Side-chain changes in a nanobody against a DUF2726 protein

The target is a DUF2726 domain-containing protein from Enterobacteriaceae: MDTKLRQLMSDEELEFFSHLTRLCPEGMIPLARIKLTEFVFPLAEYGTDLFYHDFKELNKLTVPFLIYSFKKKKPVCVIYYLKDNKVGFNDSLESWLENCQISLFKIESPKDLYLNEDFLSVLEGE

The starting nanobody, numbered sequentially like the target, is: EVQLVESGGGVVQPGGSLRLSCVASRIGFSRSTFAWYRQTPGNQRDWLATIFSDGETVYADSVKGRFTVSRDNAKNTVYLQMNSLRPEDTALYYCRDFNRGYWGQGTLVTVSS

Computed backbone of the complex, before any changes:
Amino acid sequence: MDTKLRQLMSDEELEFFSHLTRLCPEGMIPLARIKLTEFVFPLAEYGTDLFYHDFKELNKLTVPFLIYSFKKKKPVCVIYYLKDNKVGFNDSLESWLENCQISLFKIESPKDLYLNEDFLSVLEGE
Amino acid sequence: EVQLVESGGGVVQPGGSLRLSCVASRIGFSRSTFAWYRQTPGNQRDWLATIFSDGETVYADSVKGRFTVSRDNAKNTVYLQMNSLRPEDTALYYCRDFNRGYWGQGTLVTVSS
Repeated sequence: MDTKLRQLMSDEELEFFSHLTRLCPEGMIPLARIKLTEFVFPLAEYGTDLFYHDFKELNKLTVPFLIYSFKKKKPVCVIYYLKDNKVGFNDSLESWLENCQISLFKIESPKDLYLNEDFLSVLEGE
Repeated sequence: EVQLVESGGGVVQPGGSLRLSCVASRIGFSRSTFAWYRQTPGNQRDWLATIFSDGETVYADSVKGRFTVSRDNAKNTVYLQMNSLRPEDTALYYCRDFNRGYWGQGTLVTVSS
């Protein structure tokens, strides 16, 4: 099987990601394009029909950006950059993340990161 | 305790200039990212400018070309040079340390004839 390189992020996404990287304090790191089921799982018991039904819904999503905390050993927020709306979004995502104590932010331009006090408070020390 | 102390505010005529200072904790200053904000009564804080630990800067469109942020790591101080001041620049100006999440008490700038 022959393969070729595919660009992971558009130039606009790379610029946005660079802002996240520069804003993150020591002990936190931004990550891009993480399958939701890597860090969010159904509450339903494994092996039940409800578990597989719910897992299928979660497994449809890849979040575009998140901030991971090494101290808390989990993501603390997920970020959608609205200029790149090709990444899937689900209306229930905010509630699913809230159940896991993960904030959701929708950002229209990189400068909005510096104006969003709720987002900036997530980056404050633990 | 980490404290940020802003200074340099005052009354100035339109078209005038002021330089604000923000003195921060000596510990960790050179690795910290700082930003300037302002607030008018009854409104939320507006972001103005950020200076990163490597000296790179980002400005809000409303102040680009008129305001310049800089830092002096030897003095643990961040500056905001404000030129071509307008009455709408009248506000309480704040400094923020992003790596520690602290705000200063603010310094008042009044631009009036």

The structures and binding effects that follow may be plausible, but all are computed and none is measured.

The first design makes F52R in CDR2 and N99G in CDR3, and the calculation disfavors it. Neither it nor the starting nanobody has a reliable placement on the target, so contacts cannot explain the result. The starting sequence remains the baseline.

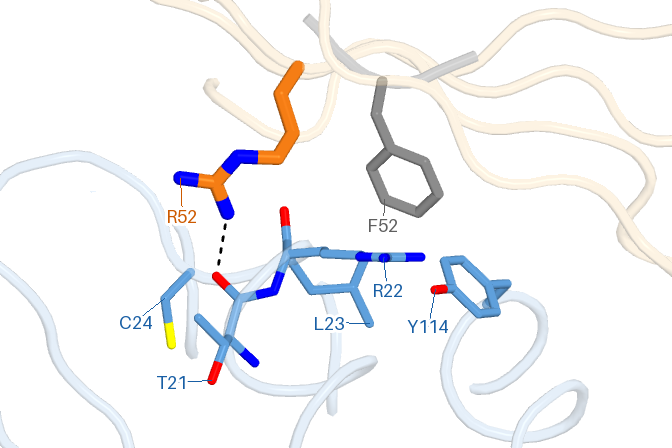
F52R among target residues R22, L23 and Y114, with the old side chain gray, the new one orange and the target's residues blue. Dashes in these pictures mark polar contacts in a single prediction; a bond that most other predictions lack is treated as absent in the text.

With T33V in CDR1 and E56I in CDR2, predicted binding is stronger. The nanobody now takes a defined position, with I56 against the target's R22 and V33 just grazing it. Arginine has a hydrocarbon stretch below its charged tip, which can suit nonpolar neighbors. We cannot divide the credit from this pair alone, and both mutations enter the new baseline.

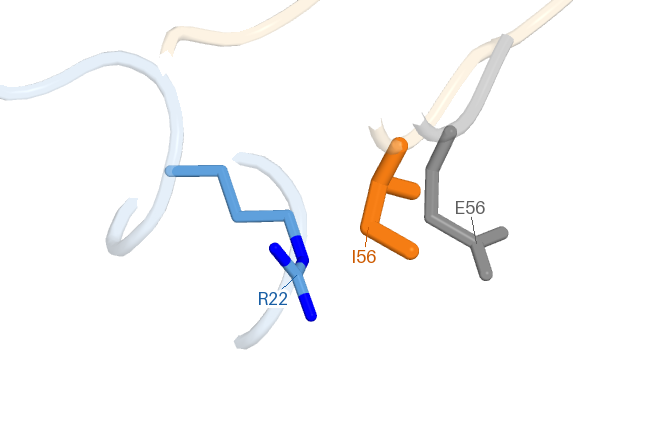
E56I beside the target's R22.

V33W is expected to give a much weaker binder. Valine makes only light contact with the target's R22, and with tryptophan the docking becomes uncertain. The large indole ring probably needs more room than this spot offers, so V33 stays.

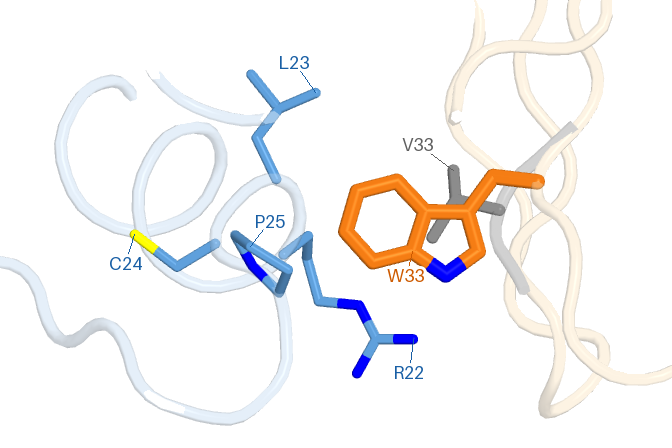
V33W near target residues R22 to P25.

The CDR2 pair F52V and I56V is strongly disfavored by the calculation. In the baseline, F52 rests against R22, L23 and Y114, all on target helices, while I56 covers R22. The variant has no dependable binding position. Both mutations remove nonpolar surface around the same arginine, a plausible cause, though their shares are unknown.

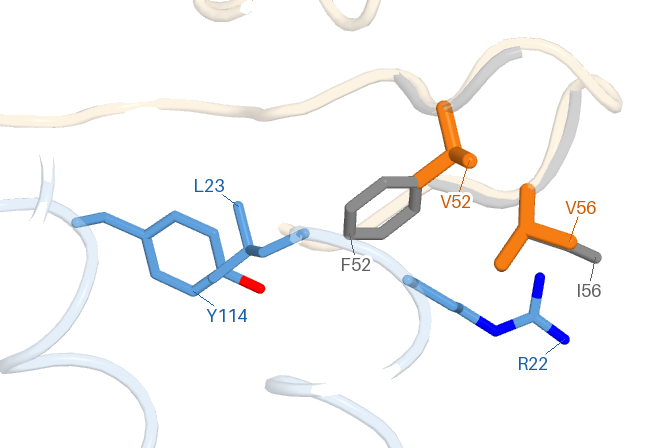
F52V and I56V with target residues R22, L23 and Y114, the variant laid onto the earlier design's pose.

F52H alone is predicted to destabilize the complex greatly. The phenyl ring's contacts with the target's R22, L23 and Y114 give way to an unresolved arrangement. Histidine is also a flat ring, but smaller and more polar, which suggests that aromaticity alone is not enough here.

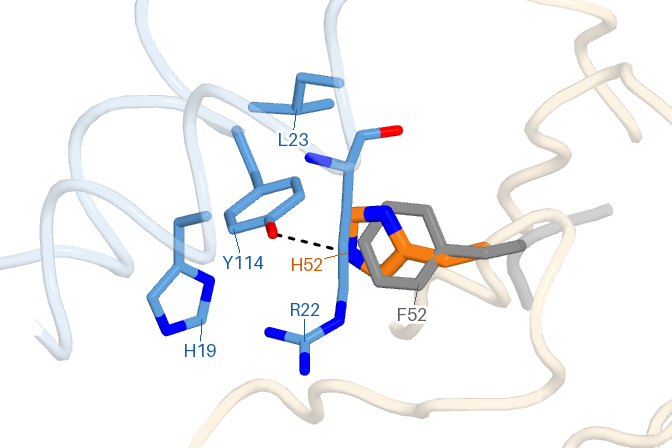
F52H with target residues H19, R22, L23 and Y114.

Combining F52V with R100V in CDR3 gives a design far inferior by the score. Baseline R100 only brushes E124 in a target loop, whereas F52 sits snugly against the helices; the variant cannot be placed with confidence. Losing the ring is the likelier cause, but neither mutation is isolated.

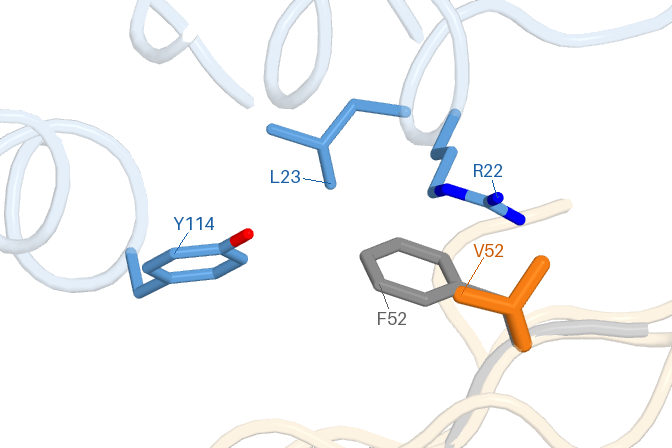
F52V with target residues R22, L23 and Y114, the variant laid onto the earlier design's pose.

For V58L in CDR2, predicted binding is weaker. Valine lies against the target's H19, and the longer leucine keeps that contact while also reaching Y114. The contacts do not explain the decline, and they show that touching more of the target need not help. V58 is retained.

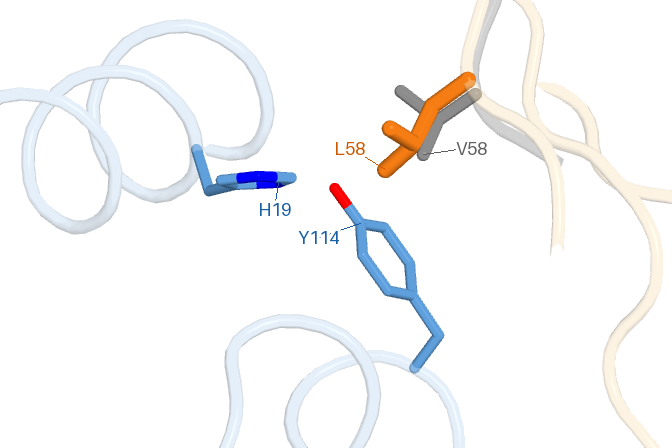
V58L next to target residues H19 and Y114.

I56E, which restores the starting residue, is expected to make a weaker binder. Isoleucine's contact with the target's R22 goes, along with any clear docking position. Glutamate might seem the natural partner for arginine, yet this position appears to prefer nonpolar contact. Because V33 is still present, this design shows that I56 contributes in its own right.

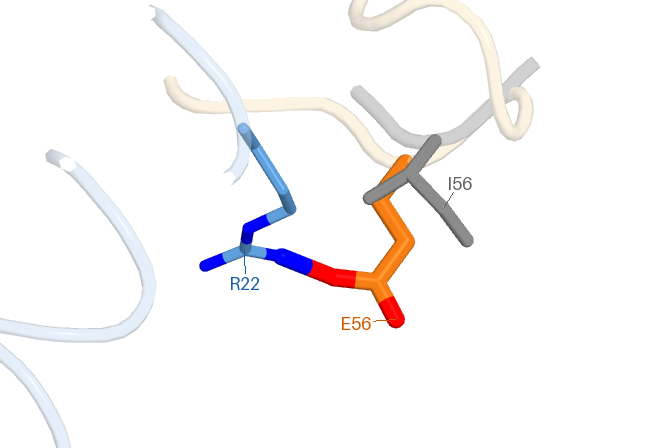
I56E beside the target's R22.

The calculation disfavors I56V together with G101R in CDR3. In the baseline, I56 leans on the target's R22 and G101 makes a backbone hydrogen bond to the target's E124. With both replaced, no trustworthy arrangement emerges. Either the shorter side chain at 56 or the added bulk at 101 could be responsible.

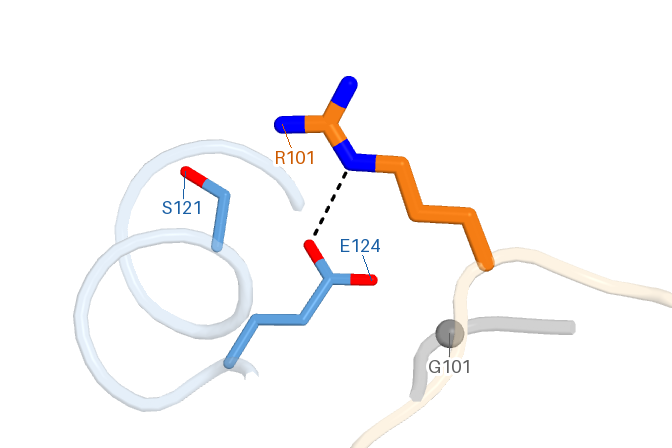
G101R near target residues S121 and E124.

Y59E in CDR2 leaves predicted binding about the same. Tyrosine makes a backbone hydrogen bond to the target's K111, while glutamate has no lasting target contact. That bond seems dispensable, and the new negative charge finds no steady partner. The baseline keeps Y59.

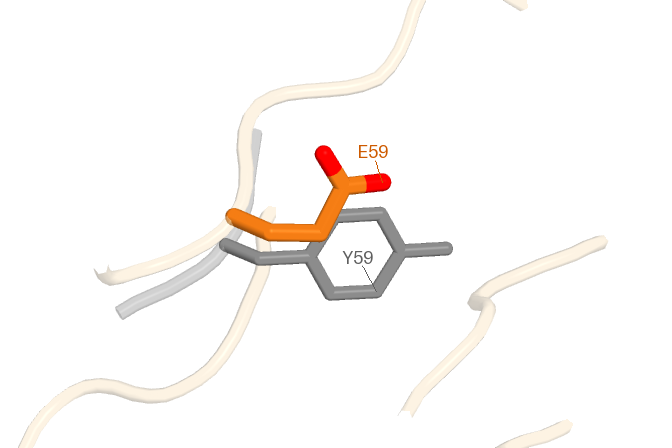
Y59E, with no target residue close enough to be drawn.

F52Y with I56M is inferior by the score. The original residues flank the target's R22, with F52 also meeting L23 and Y114, but the variant's placement is unclear. Tyrosine adds a polar hydroxyl, and methionine trades a branched side chain for a flexible one. Either modest change might disturb a close fit.

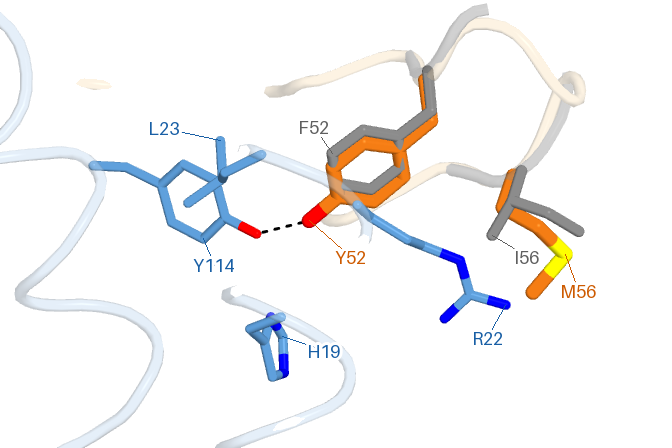
F52Y and I56M with target residues H19, R22, L23 and Y114.

On its own, G101R is predicted to destabilize the complex. Glycine's backbone hydrogen bond to the target's E124 is no longer seen, as the model cannot settle on a position. The mutation is thus unfavorable even with I56 intact. Glycine may permit a close approach or backbone shape that arginine cannot, despite its complementary charge.

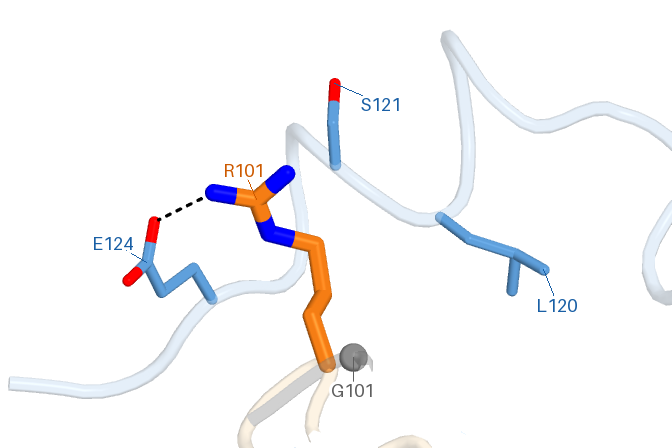
G101R near target residues L120, S121 and E124.

With D54Q in CDR2, predicted binding is much weaker. Aspartate forms a salt bridge with the target's R22, and the longer, neutral glutamine leaves the docking undefined. The charge pair is probably an anchor. Compare binder positions 54 and 56: both face this arginine, but an acid appears to suit only the first.

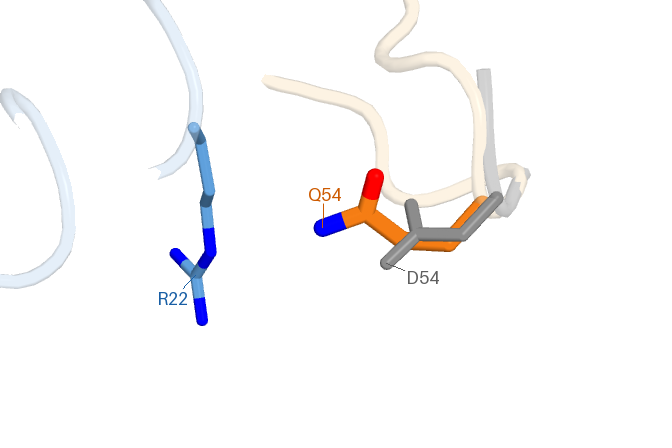
D54Q beside the target's R22.

N99Y in CDR3 is strongly favored by the calculation. Asparagine only skims the target's P25 and E124. Tyrosine nestles against the target's L23, P25 and L123, hydrogen-bonds to the backbone of L23 and C24, and makes a main-chain hydrogen bond with G125. The ring probably fills a nonpolar space while its hydroxyl finds polar partners, apparently outweighing the loss of the binder's G101 bond to E124. This design becomes the baseline.

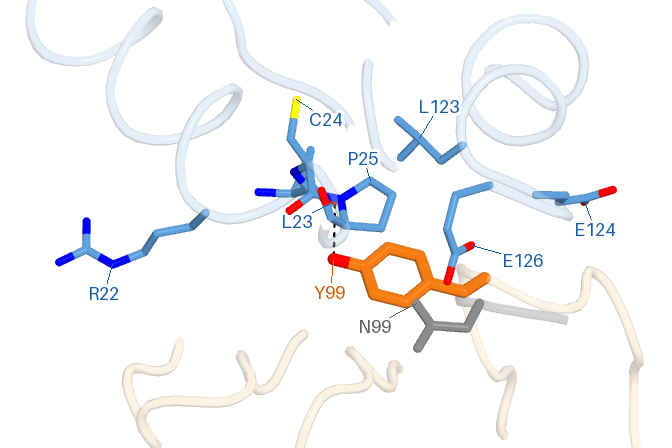
N99Y among target residues L23, C24, P25, L123 and E124.

F52L with Y99R is expected to be a far weaker binder. Both original rings contact the target's L23, with F52 also reaching R22 and Y114, and Y99 reaching P25 and L123. Without them, no convincing complex forms in the model. Leucine lacks a flat face and arginine brings charge to a largely nonpolar patch, but the two effects cannot be separated.

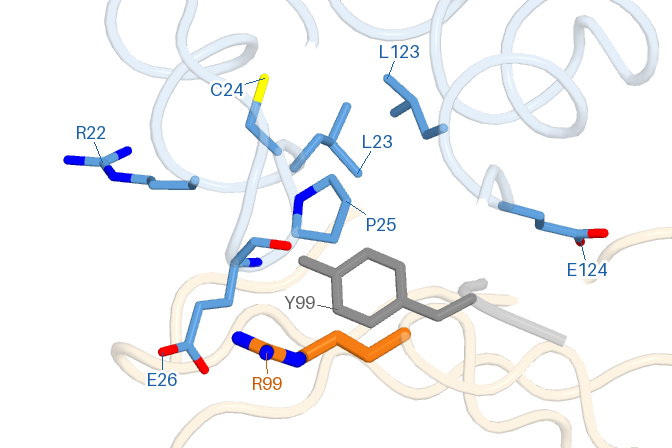
Y99R among target residues L23, C24, P25 and L123.

F52I alone is far inferior by the score. Phenylalanine's fit against the target's R22, L23 and Y114 is lost to an uncertain placement, even with Y99 present. Isoleucine is nonpolar, so hydrophobicity alone seems insufficient. Taken with the histidine result, this suggests a need for a ring that is both broad and nonpolar.

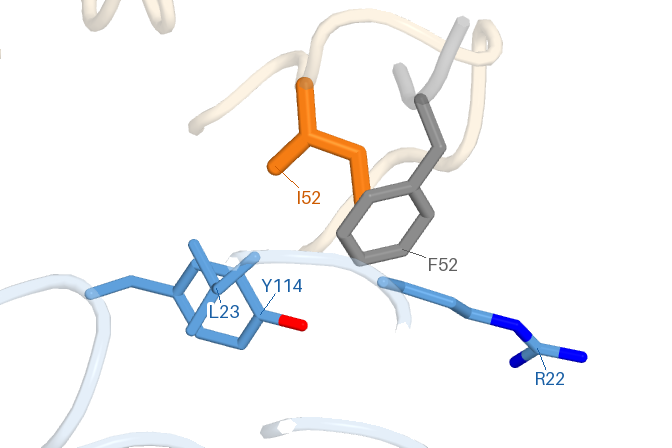
F52I with target residues R22, L23 and Y114.

R31Y in CDR1 is predicted to stabilize the complex. Arginine forms a salt bridge with the target's E26, whereas tyrosine has no persistent target contact, so the local contacts do not explain the gain. Elsewhere, the binder's R96 now presses against the target's E117, and Y99 gains L120 and E124 while leaving P25. The binder's V58 also leaves the target's H19. A small shift of the whole nanobody may be responsible, and the mutation is kept.

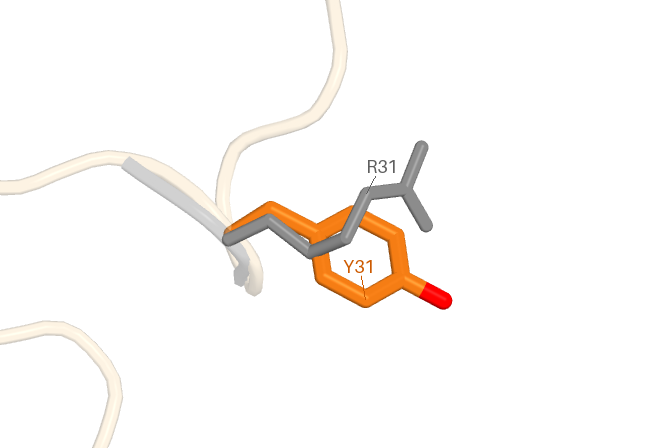
R31Y, with the old binder laid onto the new pose and no target residue close enough to be drawn.

The best design overall carries R31Y, T33V, E56I and N99Y. Its predicted binding is much stronger than that of the start, although the modelled interface is only moderately confident.

Its sequence is: EVQLVESGGGVVQPGGSLRLSCVASRIGFSYSVFAWYRQTPGNQRDWLATIFSDGITVYADSVKGRFTVSRDNAKNTVYLQMNSLRPEDTALYYCRDFYRGYWGQGTLVTVSS

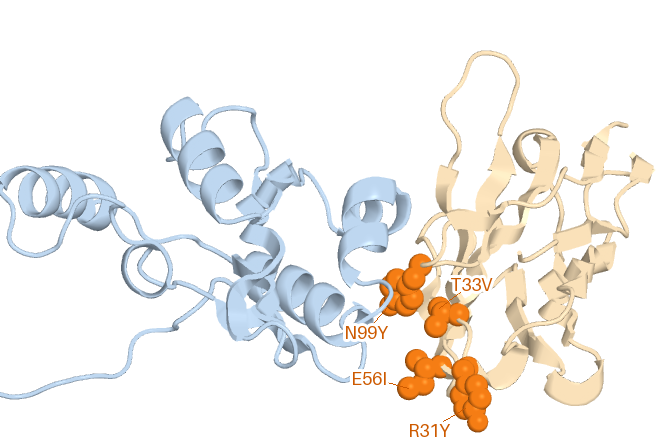
The whole final complex, with the target pale blue, the binder pale orange and the side chains that differ from the start as orange spheres.

The predictions favor a binder that surrounds the target's R22 and L23 with complementary side chains: phenylalanine at 52, aspartate at 54 for the salt bridge, and isoleucine at 56 for nonpolar contact. In CDR3 they favor tyrosine at 99, which lies against the target's L120, L123 and E124 and hydrogen-bonds to the backbone of L23. They also prefer tyrosine to arginine at 31, for reasons that seem indirect.

Other binder residues complete the modelled interface without having been tested individually. F98 meets the target's L23, Y114 and L120, R96 pairs with E117, and R100 rests on E124. From the framework, Y37 and W47 engage the target's Y114 and L115, and D46 forms a salt bridge with K111.

The predictions argue against replacing F52, neutralizing D54 or returning an acid to 56. They also prefer the smaller residues V33, V58 and G101 to the bulkier ones tried there. An opposite charge or an extra contact is not enough by itself; the side chain has to fit its particular position.